The target is the DUF721 domain-containing protein from a Patescibacteria group bacterium, and the binder is a nanobody.

Target sequence: MMFSMKDLLPDSLRRAHITEQVAIVRALEGANRAIAQALPAGHGGDARAVSLREGTITVACLNSPAMHVISRKEIELVTAALREAPKADIRHVRVRLVQRLGGGDDVIE

Starting nanobody, the first parent, numbered sequentially from its first residue: QVQLVESGGGLVQAGGSLRLSCAASGFLDMMSIFYWYRQAPGKEREWVAAILQTSGLERYADSVKGRFTISRDNAKNTVYLQMNSLKPEDTAVYYCNVREWLPGGVIVEYWGQGTQVTVSA

The structures here are computed models, and whether each change strengthened or weakened binding was likewise predicted by computer, never checked by measurement.

### Step 1: Asp29 to Pro, Ile51 to Thr

Two mutations were made together: Asp29 to Pro in CDR1 and Ile51 to Thr in CDR2. The pair was predicted to bind more weakly, so the parent was kept. In the parent, the binder's Asp29 formed a salt bridge with the target's Arg83, while Ile51 only grazed Ile75. The model could not place either new residue reliably. Pro carries no charge, so loss of the salt bridge is a likely reason, though Ile51 to Thr may have contributed.

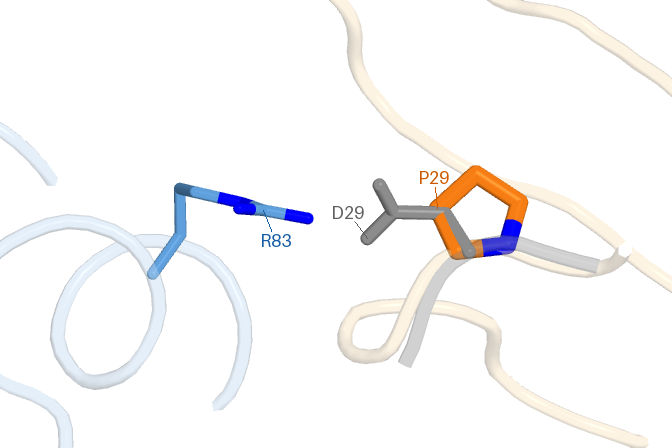
Asp29 to Pro in close-up, with the old side chain gray, the new one orange and the target's Arg83 blue; the variant is laid onto the parent's pose. In every panel, a dashed line is a polar contact in that particular model; only those that persist from model to model count as bonds in the text.

### Step 2: Asp29 to Gln, Ile51 to Tyr, Gly105 to Trp

This step combined Asp29 to Gln, Ile51 to Tyr and, in CDR3, Gly105 to Trp. The triple mutant was expected to hurt binding, and the parent stayed in place. Gly105 had made a hydrogen bond through its backbone to the target's Gln37. None of the three new residues had a dependable modelled position. Gln is polar but uncharged, so it could not replace Asp29's salt bridge to Arg83. That may explain part of the loss, but the three effects cannot be separated.

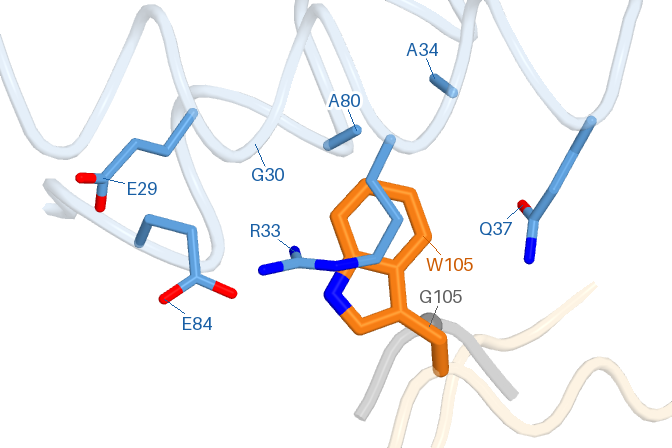
Gly105 to Trp, laid onto the parent's pose, with the target's Glu29, Gly30, Arg33, Ala34, Gln37, Ala80 and Glu84.

### Step 3: Met31 to Phe, Ser55 to Asn

Here Met31 in CDR1 became Phe and Ser55 in CDR2 became Asn. The double mutant was predicted to bind more tightly and became the new parent. Met31 had rested against the target's Leu82 and Arg83; Phe31 kept both contacts and added Pro86. Ser55 had no lasting contact, whereas the side chain of Asn55 formed a hydrogen bond to the backbone of Ile90. Both changes plausibly helped, but nothing here tells their shares apart.

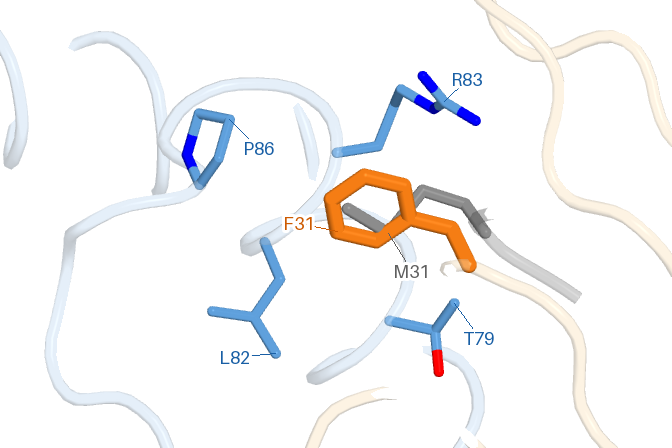
Met31 to Phe beside the target's Thr79, Leu82, Arg83 and Pro86.

### Step 4: Gly104 to Asp

A single mutation in CDR3 changed Gly104 to Asp. It was predicted to bind more weakly, and the parent was retained. Gly104 had made only slight contact with the target's Arg33 and Glu84. Asp104 could not be positioned with confidence, so the contacts do not settle the matter. One possibility is that its negative charge was unwelcome near Glu84.

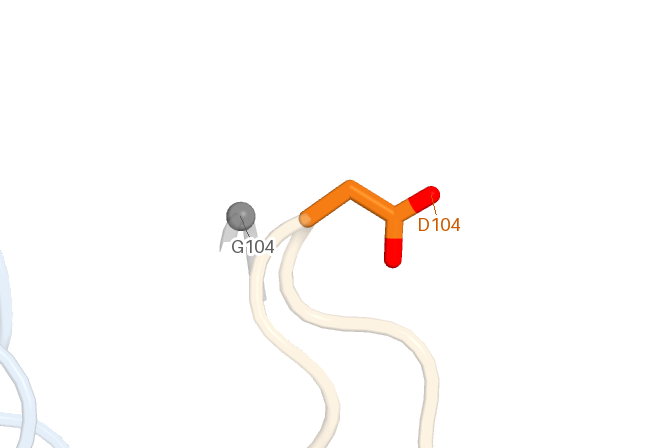
Gly104 to Asp, with no target residue close enough to be drawn.

### Step 5: Arg99 to Phe, Gly104 to Ala

Two CDR3 residues changed together: Arg99 to Phe and Gly104 to Ala. The prediction was much weaker binding, so the parent did not change. In this model Arg99 lay near the target's Lys73, which is also positively charged. Removing such a neighbor might have been expected to help, so the listed contacts do not explain the large loss. Neither new residue was placed reliably.

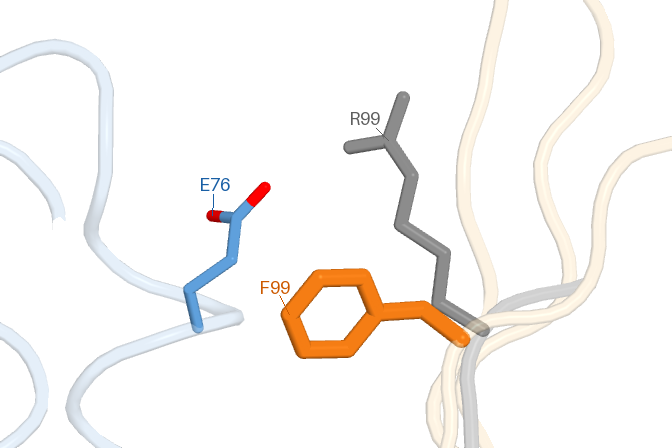
Arg99 to Phe, with the target's Glu76.

### Step 6: Trp101 to Ile

In CDR3, Trp101 was replaced by Ile. This single mutation was predicted to bind more tightly, and it was carried forward in the new parent. Ile101 kept what Trp101 had: contacts with the target's Glu76, Thr79 and Ala80, and a backbone hydrogen bond to Arg83. Elsewhere there were gains and losses, including the loss of Gly105's backbone hydrogen bond to Gln37. The smaller, still greasy side chain may simply have suited this surface better than the bulky Trp.

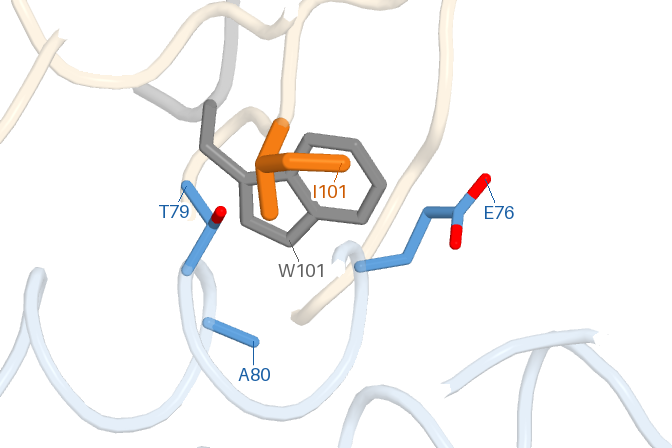
Trp101 to Ile against the target's Glu76, Thr79 and Ala80.

### Step 7: Arg99 to Ala

Arg99 in CDR3 was changed to Ala, alone this time. The mutant was predicted to bind far more weakly, and the parent was kept. Although Arg99 still sat near the target's Lys73, it now also formed a salt bridge with Glu76. Ala has no charge with which to replace that bridge, the likeliest reason for the loss, although Ala99 itself was not placed with confidence.

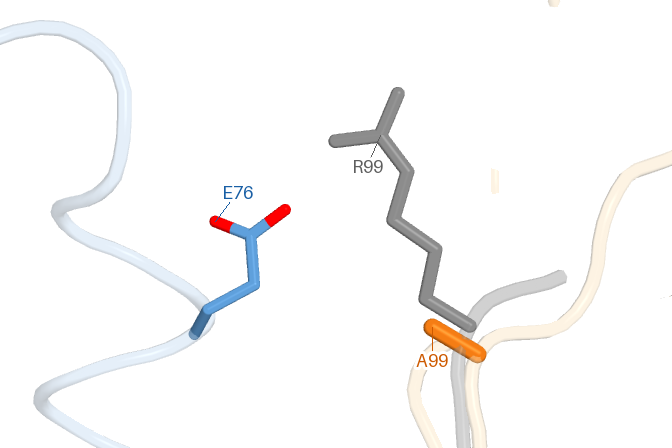
Arg99 to Ala, with the target's Glu76.

### Step 8: Asp29 to Glu, Leu102 to Thr

Asp29 in CDR1 became Glu, and Leu102 in CDR3 became Thr. Together they were expected to hurt, so the parent remained. Glu29 preserved the salt bridge to the target's Arg83, and Thr102 touched Arg83 as lightly as Leu102 had. Phe31 lost its contact with Thr79, and Thr54 its contact with Leu82, but new contacts appeared at Pro103 and Val106. The cause is therefore unclear; keeping the charge at position 29 was not enough to protect this pair.

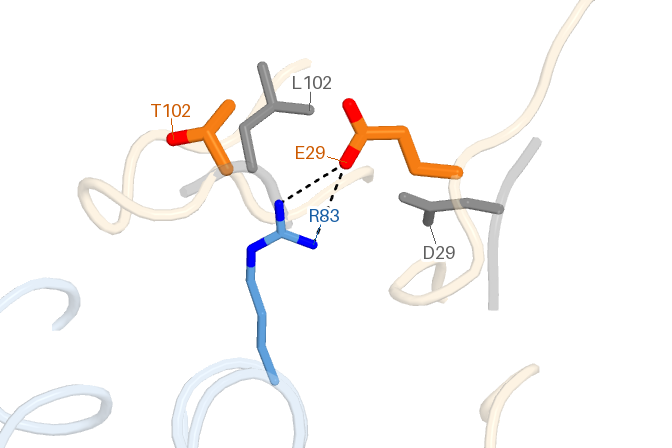
Asp29 to Glu and Leu102 to Thr, with the target's Arg83.

### Step 9: Phe31 to Glu, Leu102 to Arg

The mutations were Phe31 to Glu in CDR1 and Leu102 to Arg in CDR3. The pair was predicted to bind far more weakly, and the parent was not replaced. Phe31 had lain against the target's Thr79, Leu82 and Arg83, while Leu102 only brushed Arg83. Neither substitute had a trustworthy position. Glu is charged where Phe was greasy, and Arg102 would bring positive charge toward Arg83; either could have contributed.

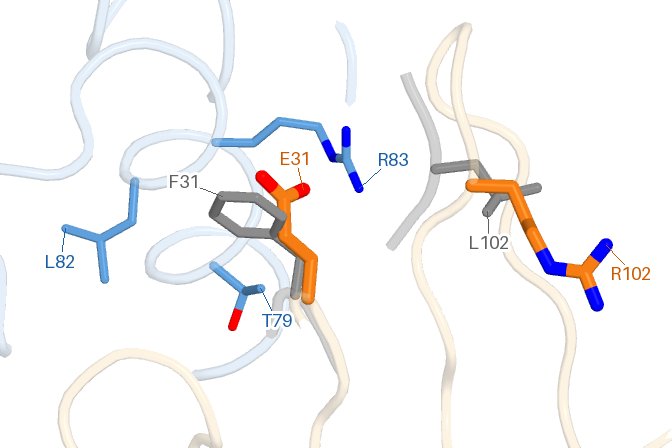
Phe31 to Glu and Leu102 to Arg, laid onto the parent's pose, with the target's Thr79, Leu82 and Arg83.

### Step 10: Asp29 to Asn

Asp29 in CDR1 was changed to Asn with nothing else altered. Much weaker binding was predicted, and the parent stood. Asn is close to Asp in size but lacks its negative charge, so it could not form the salt bridge to the target's Arg83. The modelled position of Asn29 was unreliable, yet this single swap points to charge, more than size, as what mattered.

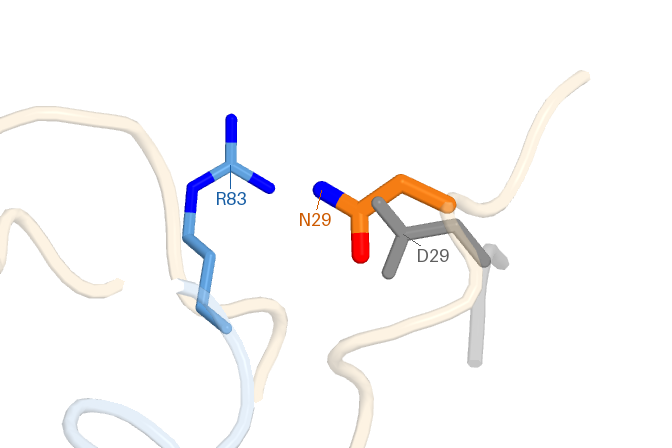
Asp29 to Asn, with the target's Arg83.

### Step 11: Thr54 to Val, Gly104 to Asp

Thr54 in CDR2 became Val, and Gly104 in CDR3 became Asp. The double mutant was predicted to bind more tightly and became the new parent. Val54 kept Thr54's contact with the target's Leu82, and Asp104 touched Arg33 and Gln37 as lightly as Gly104 had. Pro103 gained a backbone hydrogen bond to Arg33. The greasier Val may suit Leu82, but the credit is shared: Gly104 to Asp alone had been predicted to hurt in an earlier parent.

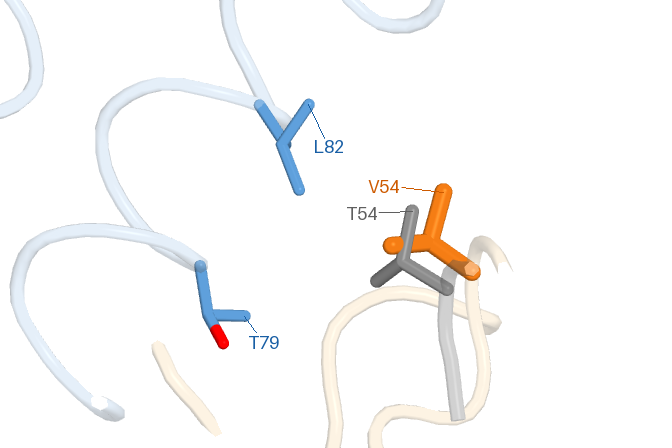
Thr54 to Val, with the target's Thr79 and Leu82.

### Step 12: Gly105 to Ala, Val108 to Glu

Two CDR3 mutations were combined, Gly105 to Ala and Val108 to Glu. Predicted binding was essentially unchanged, and the parent was kept. Ala105 rested more firmly on the target's Arg33 and Ala34, while position 108 had no lasting contact before or after. However, Pro103 lost its backbone hydrogen bond to Arg33 and Val106 its contact with Gln37. These gains and losses may have roughly cancelled.

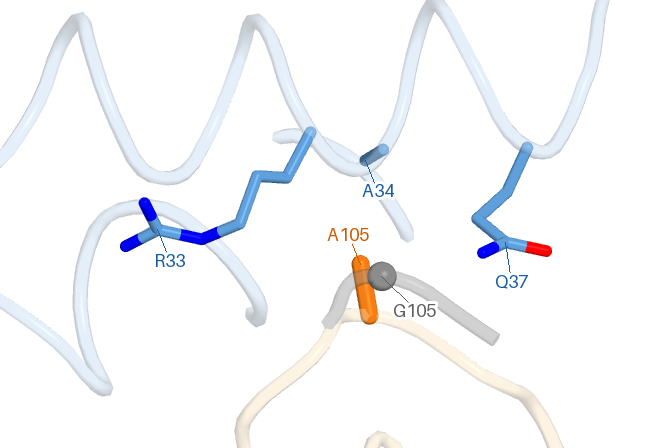
Gly105 to Ala, with the target's Arg33, Ala34 and Gln37.

### Step 13: Phe31 to Leu, Leu52 to Ser, Ile101 to Val

One residue in each loop changed: Phe31 to Leu, Leu52 to Ser and Ile101 to Val. The trio was predicted to bind far more weakly, leaving the parent in place. Leu31 kept contact with the target's Arg83 but lost Leu82. Ser52 barely reached Ile75 and Thr79, whereas Leu52 had sat firmly on Ile75. Val101 retained all of Ile101's contacts. Less greasy surface at positions 31 and 52 is a reasonable explanation, with the shares unknown.

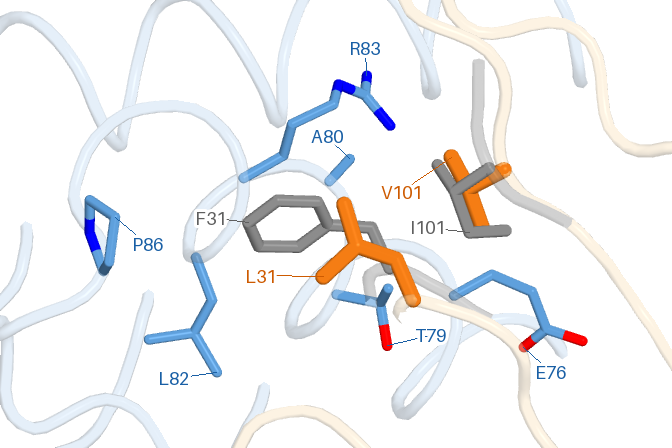
Phe31 to Leu and Ile101 to Val, with the target's Glu76, Thr79, Ala80, Leu82, Arg83 and Pro86.

### Step 14: Phe31 to Val

Phe31 in CDR1 was changed to Val on its own. It was predicted to bind far more weakly, so the parent carried on. Val31 still touched the target's Arg83 but no longer reached Leu82, the same contact lost with Leu31. With no other mutation present, the result suggests that the large aromatic ring itself was valuable here.

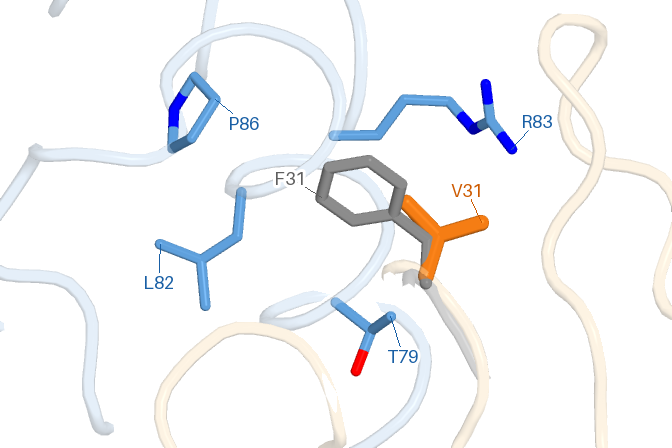
Phe31 to Val, with the target's Thr79, Leu82, Arg83 and Pro86.

### Step 15: Gly105 to Asn

Gly105 in CDR3 was replaced by Asn. Binding was expected to suffer badly, and the parent was retained. Asn105 actually gained contacts, touching the target's Ala34 and Gln37 and hydrogen bonding to Gln37. Meanwhile Ile101 lost Glu76, Pro103 lost its backbone hydrogen bond to Arg33, and Val106 lost Gln37. The larger side chain may have disturbed its neighbors, at a cost its own new contacts did not repay.

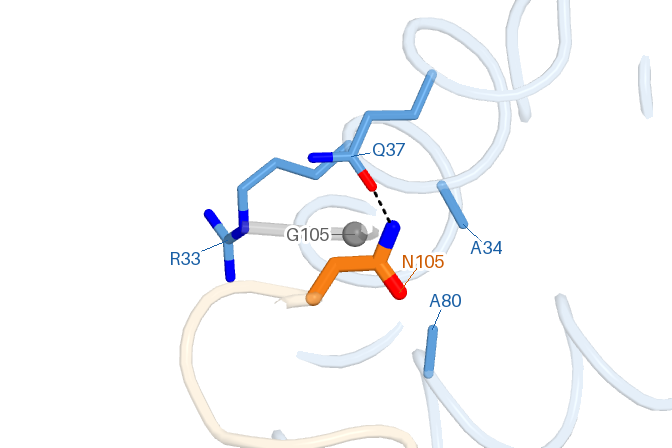
Gly105 to Asn, with the target's Arg33, Ala34, Gln37 and Ala80.

### Step 16: Ile101 to Val, Asp104 to Tyr

Ile101 became Val and Asp104 became Tyr, both in CDR3. The pair was predicted to bind more weakly, and the parent was kept. Val101 held on to the target's Thr79 and Ala80 and the backbone hydrogen bond to Arg83, but lost Glu76. Tyr104 rested on Arg33, yet Pro103's backbone hydrogen bond to that residue disappeared. The shorter Val may fill this site less well, though Tyr104 could equally be responsible.

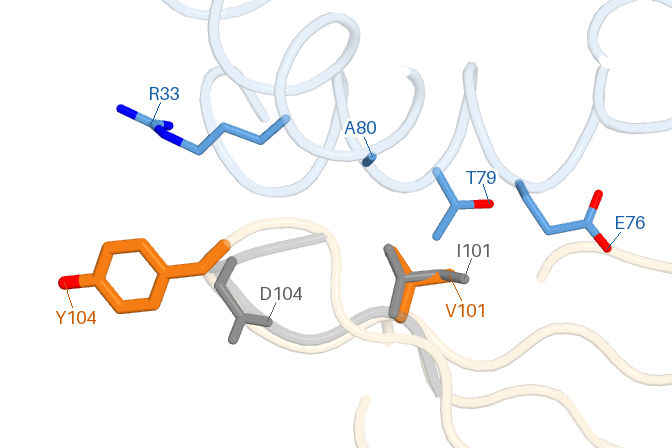
Ile101 to Val and Asp104 to Tyr, with the target's Arg33, Glu76, Thr79 and Ala80.

### Step 17: Arg99 to Ala

The mutation Arg99 to Ala was tried again, now in the newer parent. Once more it was predicted to bind far more weakly, and the parent stayed. Arg99 had formed a salt bridge with the target's Glu76, and uncharged Ala could not. Ala99 again lacked a reliable position, but the same large loss in two parents strengthens the case for a positive charge here.

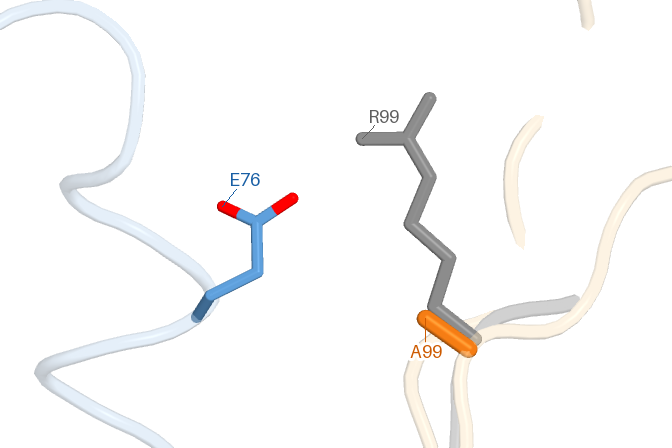
Arg99 to Ala in the newer parent, with the target's Glu76.

### Step 18: Phe31 to Tyr, Arg59 to Asn

Phe31 in CDR1 became Tyr, and Arg59 in CDR2 became Asn. The double mutant was predicted to bind more weakly, so the parent was not replaced. Tyr31 kept its contacts with the target's Leu82 and Arg83. Asn59 still touched Ile75 but lost two side-chain hydrogen bonds, one to the backbone of Arg91 and one to His92. Asn is shorter and uncharged, so position 59 is the likelier source of the loss, but Tyr31 is not cleared.

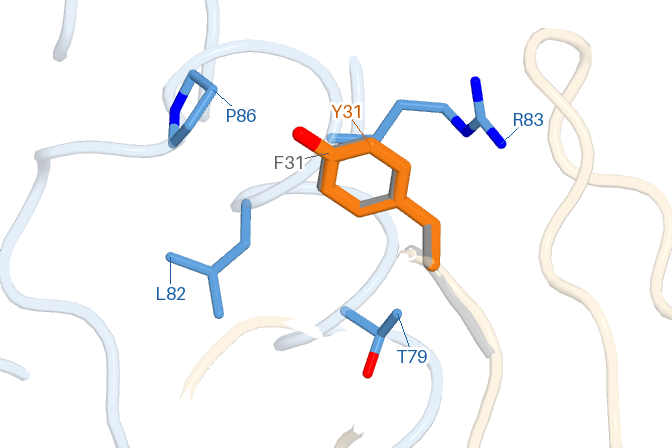
Phe31 to Tyr, with the target's Thr79, Leu82, Arg83 and Pro86.

### Step 19: Met30 to Asp, Val54 to Leu, Val106 to Ser

Three mutations were combined: Met30 to Asp in CDR1, Val54 to Leu in CDR2 and Val106 to Ser in CDR3. The trio was predicted to bind more tightly and became the new parent. Leu54 and Ser106 kept their predecessors' contacts, with the target's Leu82 and Gln37 respectively, and position 30 had no lasting contact either way. Phe31 and Leu52 gained Thr79, while Leu52 lost Ile75. The contacts do not show which mutation helped.

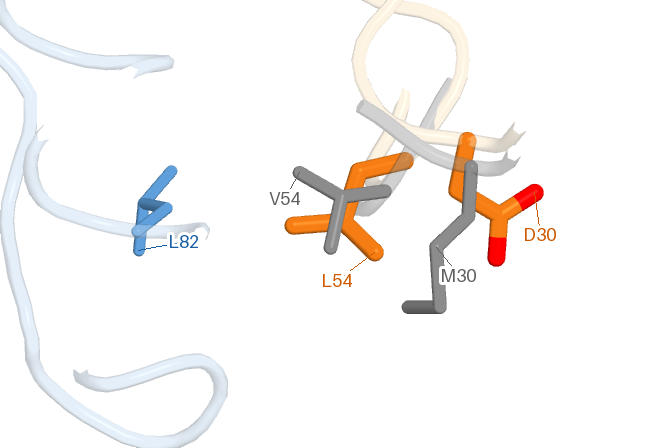
Met30 to Asp and Val54 to Leu, with the target's Leu82.

### The final design

The step 19 design was the best overall, predicted to bind far more tightly than the starting nanobody. It carries Asp30, Phe31, Leu54, Asn55, Ile101, Asp104 and Ser106.

Final nanobody: QVQLVESGGGLVQAGGSLRLSCAASGFLDDFSIFYWYRQAPGKEREWVAAILQLNGLERYADSVKGRFTISRDNAKNTVYLQMNSLKPEDTAVYYCNVREILPDGSIVEYWGQGTQVTVSA

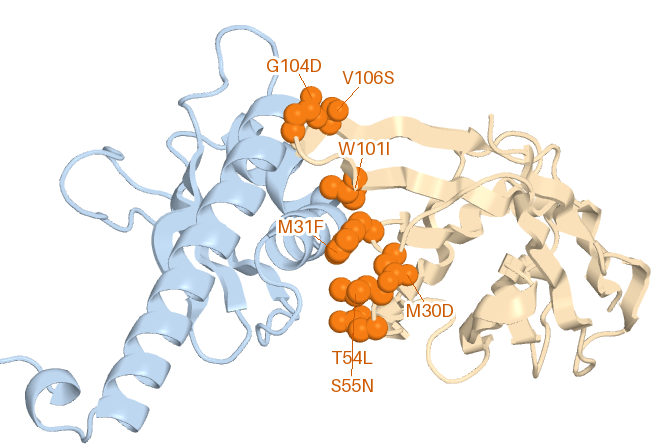
The whole final complex, with the target pale blue, the nanobody pale orange and the side chains that differ from the start shown as orange spheres.

### What this target wants from a binder

The predictions favor a greasy center flanked by well-placed charges. Position 31 wants a large aromatic side chain against the target's Thr79, Leu82 and Arg83: Val alone was predicted to be much worse, and Leu and Glu fared badly in combinations. Position 101 favors Ile over Trp; Val looked no better, but was tested only alongside other mutations. Greasy residues at 52 and 54 also fit the pattern, with less certainty.

Charge matters at the edges. Position 29 should stay Asp, facing Arg83; uncharged replacements were predicted to hurt, and Glu was not an improvement in the one pair that tested it. Position 99 needs Arg, which pairs with Glu76 despite nearby Lys73. Arg59 appears worth keeping for its contacts with Glu74, Arg91 and His92, though its replacement was never tested alone.

Position 105 is best left small: Gly and Ala seemed tolerable, while Asn was predicted to be costly. Asp104 is a reminder that context counts, since it accompanied a predicted gain in one parent and a loss in another. Above all, the predictions advise against giving up the charges at 29 and 99 or the aromatic ring at 31, and against judging a mutation by its new contacts alone.